# Reading a Binder's Interface with Dynein Light Chain

A histidine, whose ring can both pack and hydrogen bond, lies among the strands of a flowering-plant dynein light chain, the target for our 90-residue minibinder. Every structure and every verdict on binding here comes from computation rather than experiment.

Target: MSTEAAKRSTTGALTVKQQKTDELKPSPVLTAEPKKVIIKSADMKDDMQKEAVDIAISPFEKNNVEKDVAEYIKKEFDKKHGPTWHCIVGRNFGSYVTHETNHFVYFYLDQKAVLLFKSG

Starting binder: GPPPYYEFEIKLKNGKEILVRIAGDNVYLALELDDGGIVAYQPRRDKNGNLYVDEDELRIAIKQASPNLSEEEIQSTIEDFKEAVEVLNQ

Folding the sequences together gives this model.
């Protein structure tokens, strides 16, 4: 993984970290897999990262627009883990935000980028 | 429960729109660049509570979103965020 980012480090500070590109299935596929997952950056426990990816699958499969996907993921995380989560969906992100420690993930699900973090 | 966030767009002088999300004391800005990259940035607050842009932080986010932007495009994007912050401080 790429470019490392500056940290705004106090309690709950943003940690945009070099994410090594050690994905579960790192090799580029010669044939497209519908659900390729790449974790670009994370400050989050592995089981919660998996949960974020799993929750994102349904709204993307339904061809929801990006705003509706983001709202769906945020609402599910607010329910399951308490408020307040923020989620943005797009093609690619750069970010510099403050988040609670262990509550930030930035990942791709196929060609869609998802930024999900808790602050508030 | 905790209050919901408040979300709106600021229309910049150049016609672009910046999404603003306010949740309690936290303000988040998001801007889509011409190549489709999205910059998400939380401006800093000074001692008086006024929002401001730290250009070094924002430049990092911009380069992550679109690594091939020219310096002119990066600076223009920084000015877009500063315009939004100016509106919010009014």
């Amino acid at each position: 993984m790429s470019t490392e980012a500056a940290k705004r480090s106090t309690t709950g500070a943003l940690t945009v970290k070099q994410q090594k590109t050690d994905e579960l299935k790192p090799s580029p596929v010669l044939t497209a897999e519908p659900k390729k997952v790449i974790i670009k950056s994370a400050d989050m426990k592995d089981d919660m990262q998996k949960e974020a990816v799993d929750i994102a699958i349904s709204p993307f499969e339904k061809n929801n627009v990006e705003k509706d996907v983001a709202e769906y993921i945020k609402k599910e995380f607010d329910k399951k883990h308490g408020p307040t989560w923020h989620c943005i969906v797009g093609r690619n992100f750069g970010s510099y935000v403050t988040h609670e420690t262990n509550h930030f993930v930035y990942f791709y699900l196929d060609q869609k980028a998802v930024l999900l973090f808790k602050s508030g | 429960g905790p209050p919901p966030y408040y979300e709106f767009e600021i229309k910049l002088k150049n016609g672009k729109e910046i999404l603003v999300r306010i949740a309690g004391d936290n303000v988040y800005l998001a801007l889509e660049l011409d190549d489709g990259g999205i910059v998400a940035y939380q401006p800093r607050r000074d001692k008086n509570g006024n929002l401001y842009v730290d250009e070094d932080e924002l430049r990092i986010a911009i380069k992550q979103a679109s690594p091939n932007l020219s310096e002119e495009e990066i600076q223009s994007t920084i000015e877009d965020f500063k315009e939004a912050v100016e509106v919010l401080n009014q």

The starting binder has no reliable predicted pose. Each step makes two replacements in the working design, the best binder so far, and is judged against it. Residues belong to the binder unless marked as the target's.

## 1. Asp35Gly and Ala65Gln

Would Asp35Gly, in a loop, and Ala65Gln, in helix 1, tighten or loosen the grip on the target?

Result: Loosen it, by prediction. Neither version docks convincingly, so contacts cannot say why. We keep the starting design.

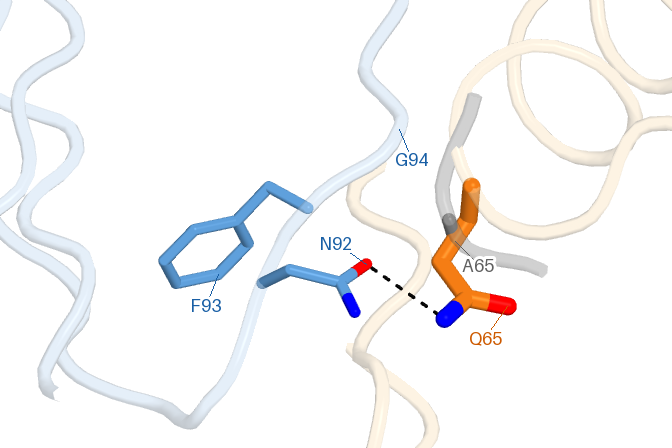
Ala65Gln with target Asn92, Phe93 and Gly94; close-ups show old side chains in gray, new ones in orange and target residues in blue. Throughout, dashed lines are the polar contacts of just the one model drawn; the description keeps to bonds found in a majority of the models.

## 2. Ile38Thr and Glu57Leu

Are Ile38Thr, in strand 4, and Glu57Leu, in helix 1, harmful or helpful?

Result: Neither, apparently, for predicted binding. One position becomes more polar and the other greasier, but the pose remains uncertain. Neither replacement is kept.

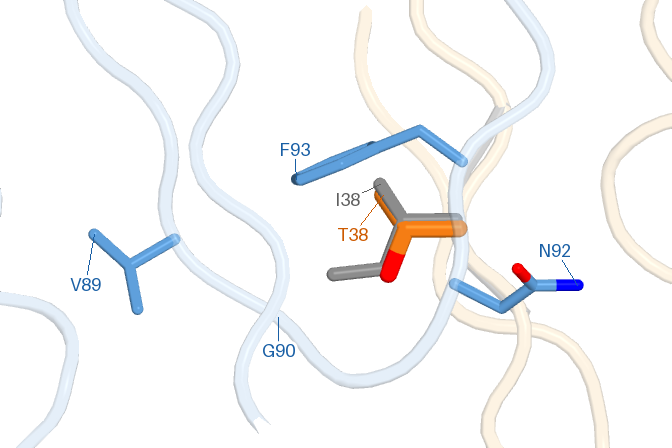
Ile38Thr with target Val89, Gly90, Asn92 and Phe93.

## 3. Tyr28Phe and Ala40Leu

Do Tyr28Phe, in strand 3, and Ala40Leu, in strand 4, reduce the binder's affinity?

Result: No, predicted affinity rises sharply. A credible pose emerges, with Phe28 against target His86, Val97 and Phe117. Leu40 rests on target Ile88, Ser95 and Val97, while its backbone hydrogen bonds to target Gly94 and Tyr96, pairing strand with strand. Shedding a hydroxyl and enlarging an aliphatic side chain probably suit this mostly nonpolar surface, though we cannot divide the credit. Both enter the working design.

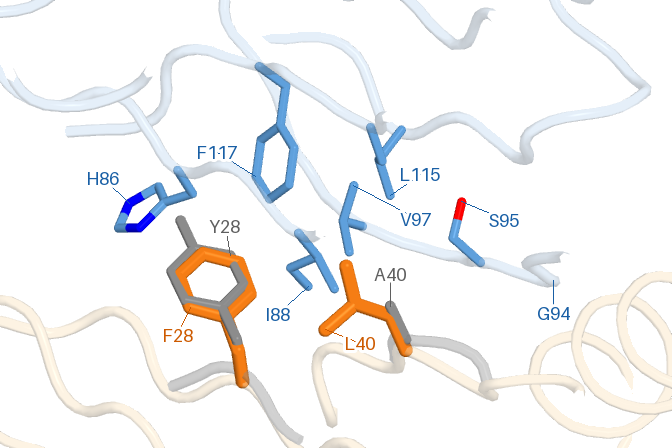
Ala40Leu and Tyr28Phe with target His86, Ile88, Val97 and Phe117.

## 4. Gln42Tyr and Ile60Asn

Does the variant with Gln42Tyr, in strand 4, and Ile60Asn, in helix 1, weaken or strengthen the association?

Result: Weakens it greatly in the model, leaving no dependable pose. Gln42 had touched target Val97 and hydrogen bonded with target Arg8, Tyr96 and Thr98; Ile60 had leaned on target Thr10 and Tyr96. Tyrosine may be too bulky, or asparagine too polar. Both are dropped.

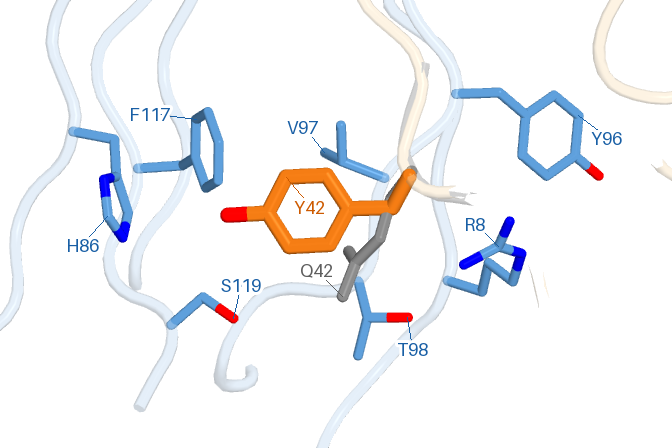
Gln42Tyr, laid onto the earlier pose, with target Tyr96, Val97 and Thr98.

## 5. Tyr41His and Glu57Asp

Would Tyr41His, in strand 4, and Glu57Asp tighten or loosen the grip?

Result: Loosen it considerably, the prediction says. His41 loses tyrosine's contact with target Tyr96, and the shorter Asp57 loses the salt bridge to target Arg8. Backbone bonds from Leu40 and Gln42 to target Tyr96 also vanish, suggesting frayed strand pairing. We keep neither.

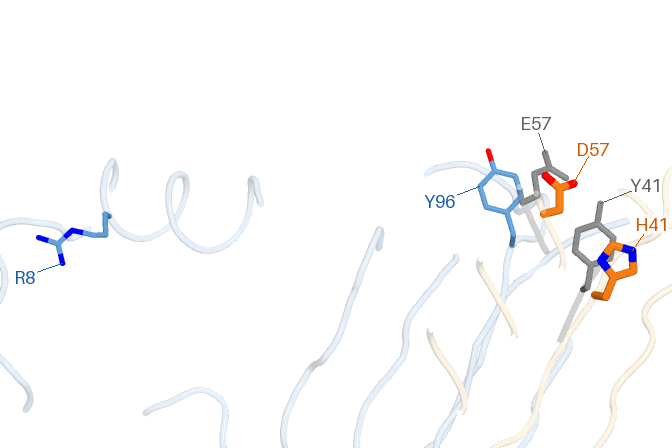
Glu57Asp and Tyr41His with target Arg8 and Tyr96.

## 6. Arg21Gln and Gly37Ala

Are Arg21Gln, in strand 2, and Gly37Ala, in strand 4, harmful or helpful?

Result: Very helpful, apparently, to predicted binding. Like arginine, Gln21 hydrogen bonds to target His86, but it also packs against it and bonds to the backbone of target Cys87. Gly37 grazed target Asn92; Ala37 grazes target Arg91 too.

Elsewhere, Tyr5 settles onto target Thr84 and His86, Ala23 meets target Thr84, and Arg44 leaves the like-charged target Arg8. The compact, neutral amide may allow closer seating, though alanine could contribute by stiffening the backbone. Both are carried forward.

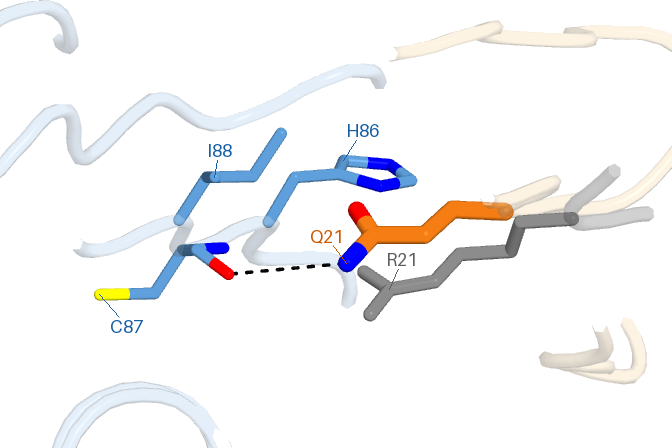
Arg21Gln with target His86, Cys87 and Ile88.

## 7. Leu40His and Glu57Lys

Do Leu40His and Glu57Lys reduce affinity?

Result: Yes, computed affinity falls steeply. His40 gains a hydrogen bond to target Ser95 but loses target Leu115, which leucine reaches in the working design. Lys57 still touches target Tyr96, while Gln21 lets go of target His86. Burying a polar ring may be costly, as may the charge reversal. Neither is kept.

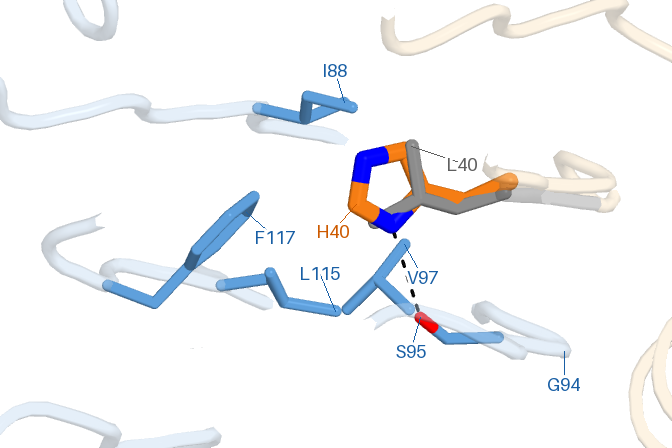
Leu40His with target Ile88, Ser95, Val97 and Leu115.

## 8. Tyr5Gly and Phe28Val

Does the variant with Tyr5Gly, in strand 1, and Phe28Val weaken or strengthen the association?

Result: Weakens it markedly, as modelled. Tyr5 covered target Lys74, Thr84 and His86; glycine only brushes the first two. Val28 retains target His86 and Phe117 but loses target Val97 and Ser119. Removing two rings probably leaves the surface poorly filled, and both replacements are discarded.

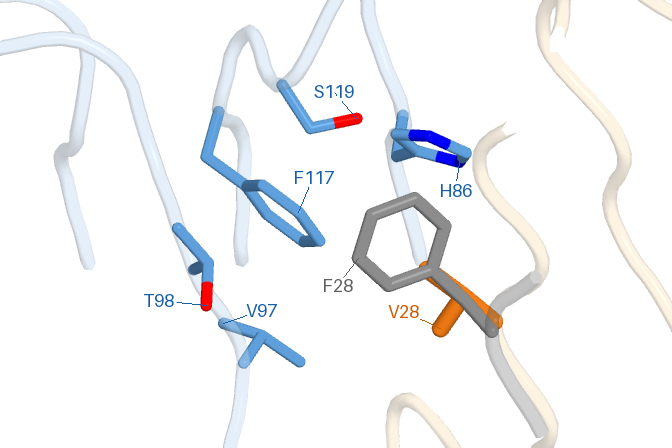
Phe28Val with target His86, Val97, Phe117 and Ser119.

## 9. Glu9Asn and Ala23Val

Would Glu9Asn, in strand 1, and Ala23Val, in strand 2, tighten or loosen the grip?

Result: Loosen it a great deal, by prediction. Asn9 loses a faint contact with target Lys67, and Val23 touches target Thr84 just as alanine did. Gln21's bond to target Cys87 and Asn26's contact with target Ser119 disappear, so the branched valine may nudge the sheet away. The working design stands.

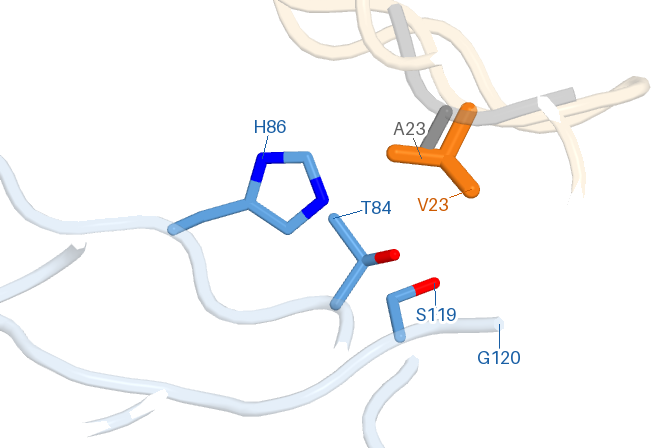
Ala23Val with target Thr84, His86 and Ser119.

## 10. Ala30Tyr and Ala61Glu

Are Ala30Tyr, in strand 3, and Ala61Glu, in helix 1, harmful or helpful?

Result: Very harmful, apparently, to predicted binding, and the pose becomes unreliable. Ala30 had skimmed target Ile88, and Ala61 had sat against target Ser95. There may be no room for a ring at the first or a long, charged side chain at the second. Both alanines stay.

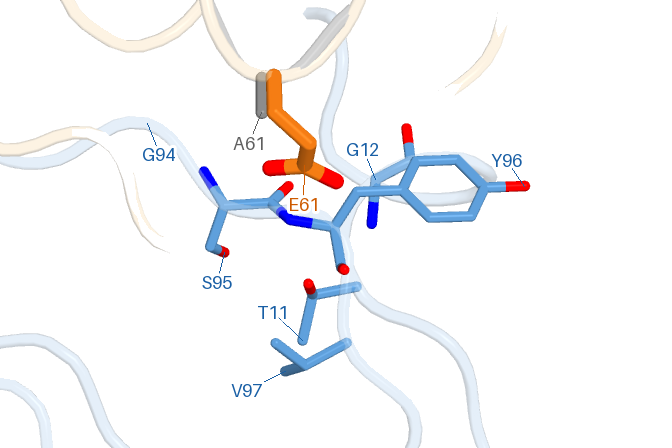
Ala61Glu, laid onto the earlier pose, with target Gly94, Ser95 and Tyr96.

## 11. Leu40Phe and Gln64Met

Do Leu40Phe and Gln64Met, the latter in helix 1, reduce affinity?

Result: Yes, predicted affinity drops substantially. Phe40 keeps leucine's contacts except target Ser95. Met64 still touches target Gly94 but, lacking an amide, gives up the hydrogen bond to the backbone of target Ser95. Either a poorly fitting ring or that missing bond could be responsible. We retain neither.

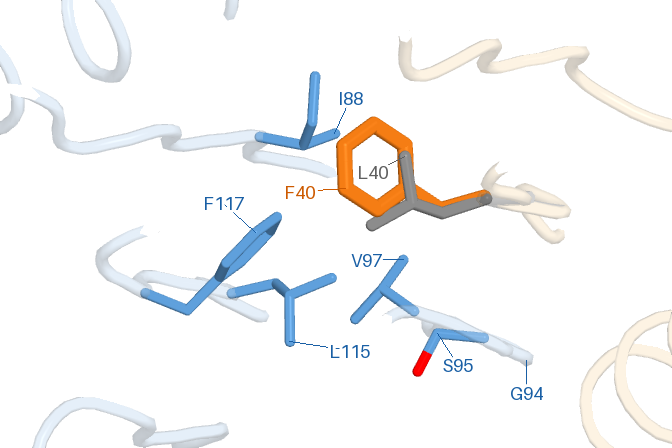
Leu40Phe, with the old binder laid onto the new pose, beside target Ile88, Ser95 and Val97.

## 12. Leu40Ile and Gln42Leu

Does the Leu40Ile and Gln42Leu variant weaken or strengthen the association?

Result: Weakens it severely in the model. Ile40, branching nearer the backbone, picks up target Phe93 but loses target Val97 and Phe117. Leu42 also leaves target Val97, and merely touches target Thr98, whose backbone glutamine had hydrogen bonded. Greasiness alone seems no substitute for shape and bonding. Both are dropped.

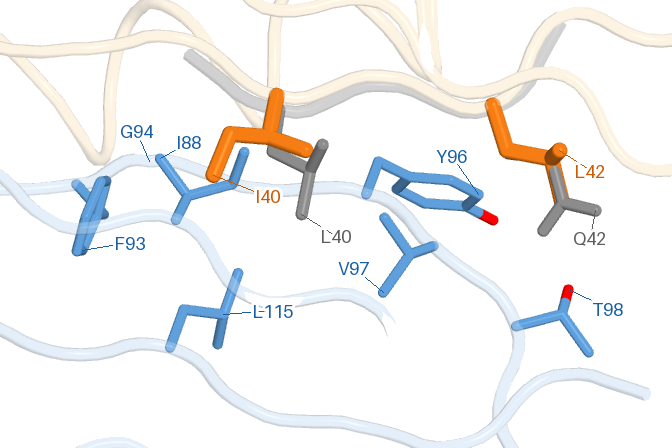
Leu40Ile and Gln42Leu with target Phe93, Val97 and Thr98.

## 13. Glu9Lys and Leu40Arg

Would Glu9Lys and Leu40Arg tighten or loosen the grip?

Result: Loosen it drastically, by prediction, and no trustworthy pose remains. Arginine would bring a charge into leucine's nonpolar seat among target Ile88, Val97, Leu115 and Phe117, a likely penalty. Lys9 might also repel target Lys67, which glutamate had grazed. Neither is kept.

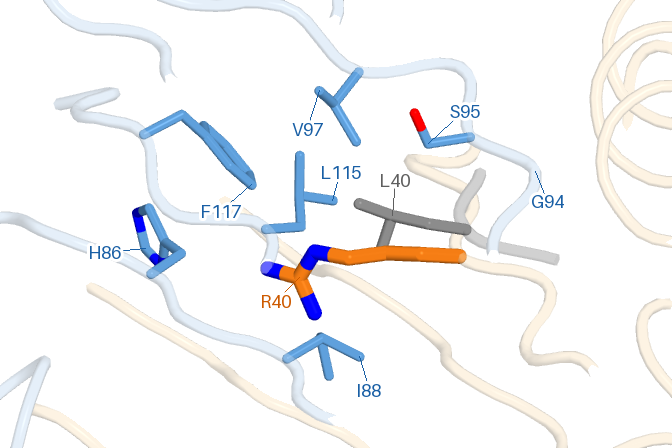
Leu40Arg with target Ile88, Val97, Leu115 and Phe117.

## 14. Val39Thr and Leu40Phe

Are Val39Thr and Leu40Phe, neighbors in strand 4, harmful or helpful?

Result: Distinctly harmful, apparently, with a large predicted loss. Thr39 brushes target Gly94 as valine did, and Phe40 keeps all of leucine's partners, so these contacts explain little. Tyr5 leaves target Thr84 and Arg44 approaches target Arg8. Phenylalanine has now featured in two setbacks, hinting at excess bulk. The working design is unchanged.

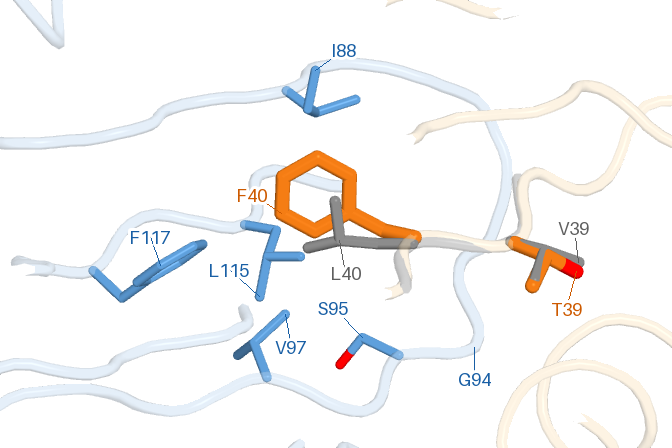
Leu40Phe and Val39Thr with target Ile88, Gly94, Ser95 and Val97.

## 15. Leu40Gln and Glu57Ala

Do Leu40Gln and Glu57Ala reduce affinity?

Result: Yes, expected affinity is much lower. Like histidine, Gln40 bonds to target Ser95 and loses target Leu115, and Gln21's bond to target His86 breaks again. Ala57 still touches target Tyr96. One new hydrogen bond seems poor payment for burying a polar group, although position 57 changes in both cases. We keep neither.

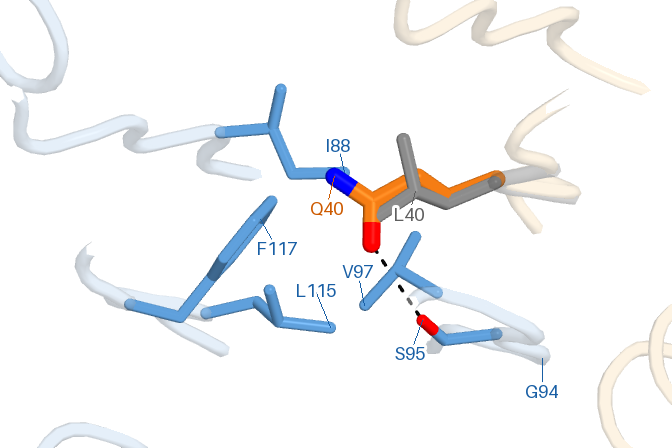
Leu40Gln with target Ile88, Ser95, Val97 and Leu115.

## 16. Pro3Glu and Ala61Met

Does the variant with Pro3Glu, in a loop, and Ala61Met weaken or strengthen the association?

Result: Weakens it greatly, as computed. Either residue at position 3 only skims target Thr84. Met61 extends from target Ser95 to Tyr96, but Ile60 loses that tyrosine and Gln64 loses its bond to that serine. A long side chain may prop the helix away, which would also fit step 10. Both are set aside.

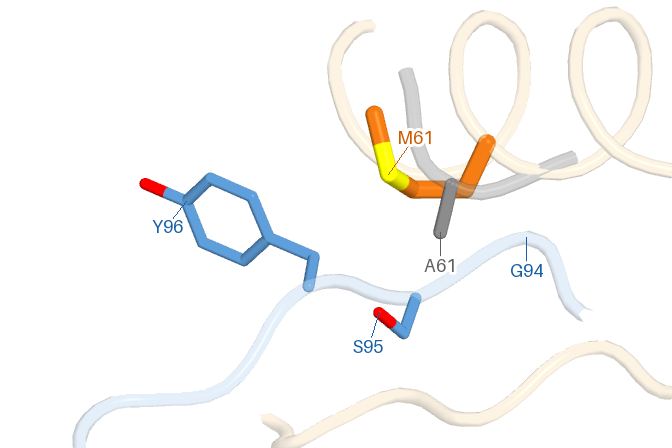
Ala61Met with target Gly94, Ser95 and Tyr96.

## 17. Ala30Phe and Ala37Tyr

Would Ala30Phe and Ala37Tyr tighten or loosen the grip?

Result: Loosen it sharply, the model says. Light touches become fuller contacts: Phe30 with target Ile88, and Tyr37 with target Arg91 and Asn92. Yet Leu40 loses target Ile88 and Leu115, and Gln21 its bond to target Cys87. The rings appear to displace more valuable contacts, and neither is kept.

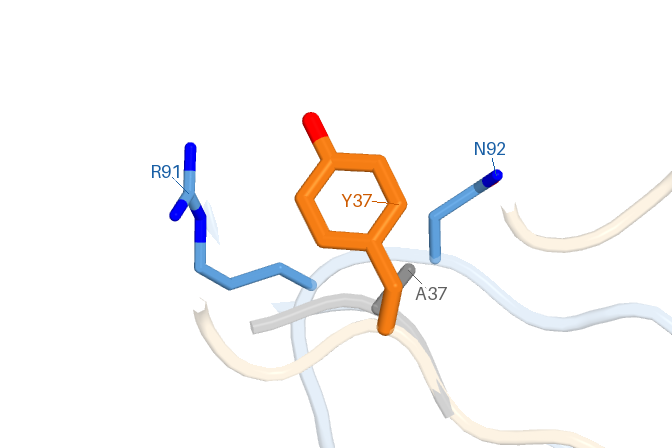
Ala37Tyr with target Arg91 and Asn92.

## 18. Tyr5Arg and Ala65Ile

Are Tyr5Arg and Ala65Ile harmful or helpful?

Result: Very harmful, apparently, to predicted binding. Arg5 loses target Thr84 and His86 and sets its positive charge beside target Lys74, a probable repulsion. Ile65 touches target Phe93 and Gly94, but the hydrogen bond from alanine's backbone to target Asn92 is gone. Both are discarded.

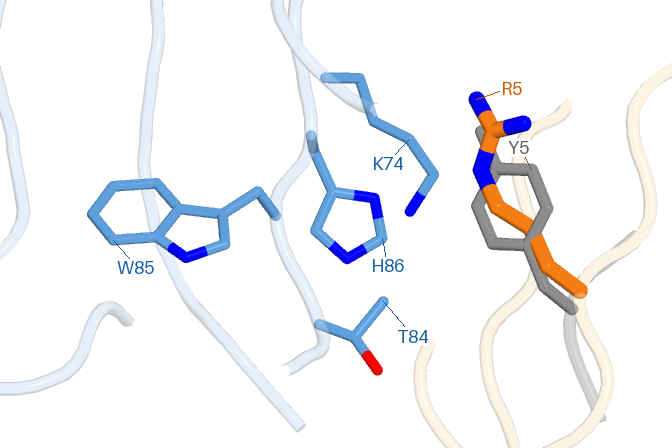
Tyr5Arg with target Lys74, Thr84 and His86.

## What does this target want?

The best design comes from step 6 and carries Arg21Gln, Tyr28Phe, Gly37Ala and Ala40Leu. It has a confidently modelled interface and is predicted to bind far better than the start.

Final binder: GPPPYYEFEIKLKNGKEILVQIAGDNVFLALELDDGAIVLYQPRRDKNGNLYVDEDELRIAIKQASPNLSEEEIQSTIEDFKEAVEVLNQ

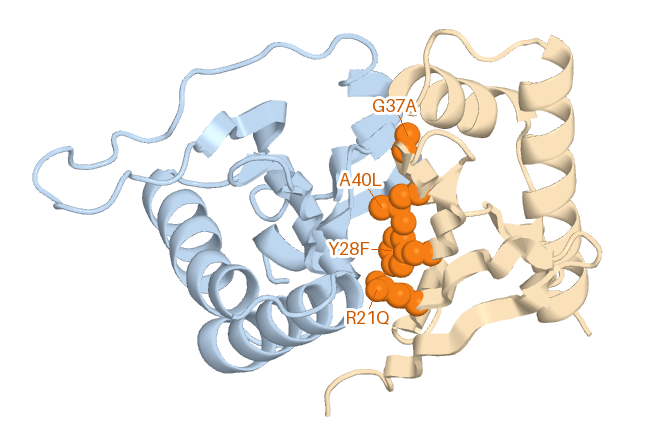
The final complex, with the target pale blue, the binder pale orange and side chains that differ from the start as orange spheres.

Because replacements come in pairs, preferences at single positions are inferences. The predictions favor a binder strand, through Ile38, Leu40 and Gln42, that pairs with the backbone of target Asn92, Gly94 and Tyr96. Leu40 and Phe28 supply nonpolar cover for the patch formed by target Ile88, Val97, Leu115 and Phe117, while Tyr5, Gln21 and Phe28 surround target His86. Tyr41 and Ile60 rest on target Tyr96, and the amides of Gln21, Gln42 and Gln64 bond to the target's backbone.

The predictions also favor small alanines at binder positions 23, 30, 37, 61 and 65. They argue against polar, charged or differently shaped side chains at 40, removing the rings at 5 and 28, placing positive charge beside target Lys74, and adding bulk that wins a local contact at the expense of its neighbors.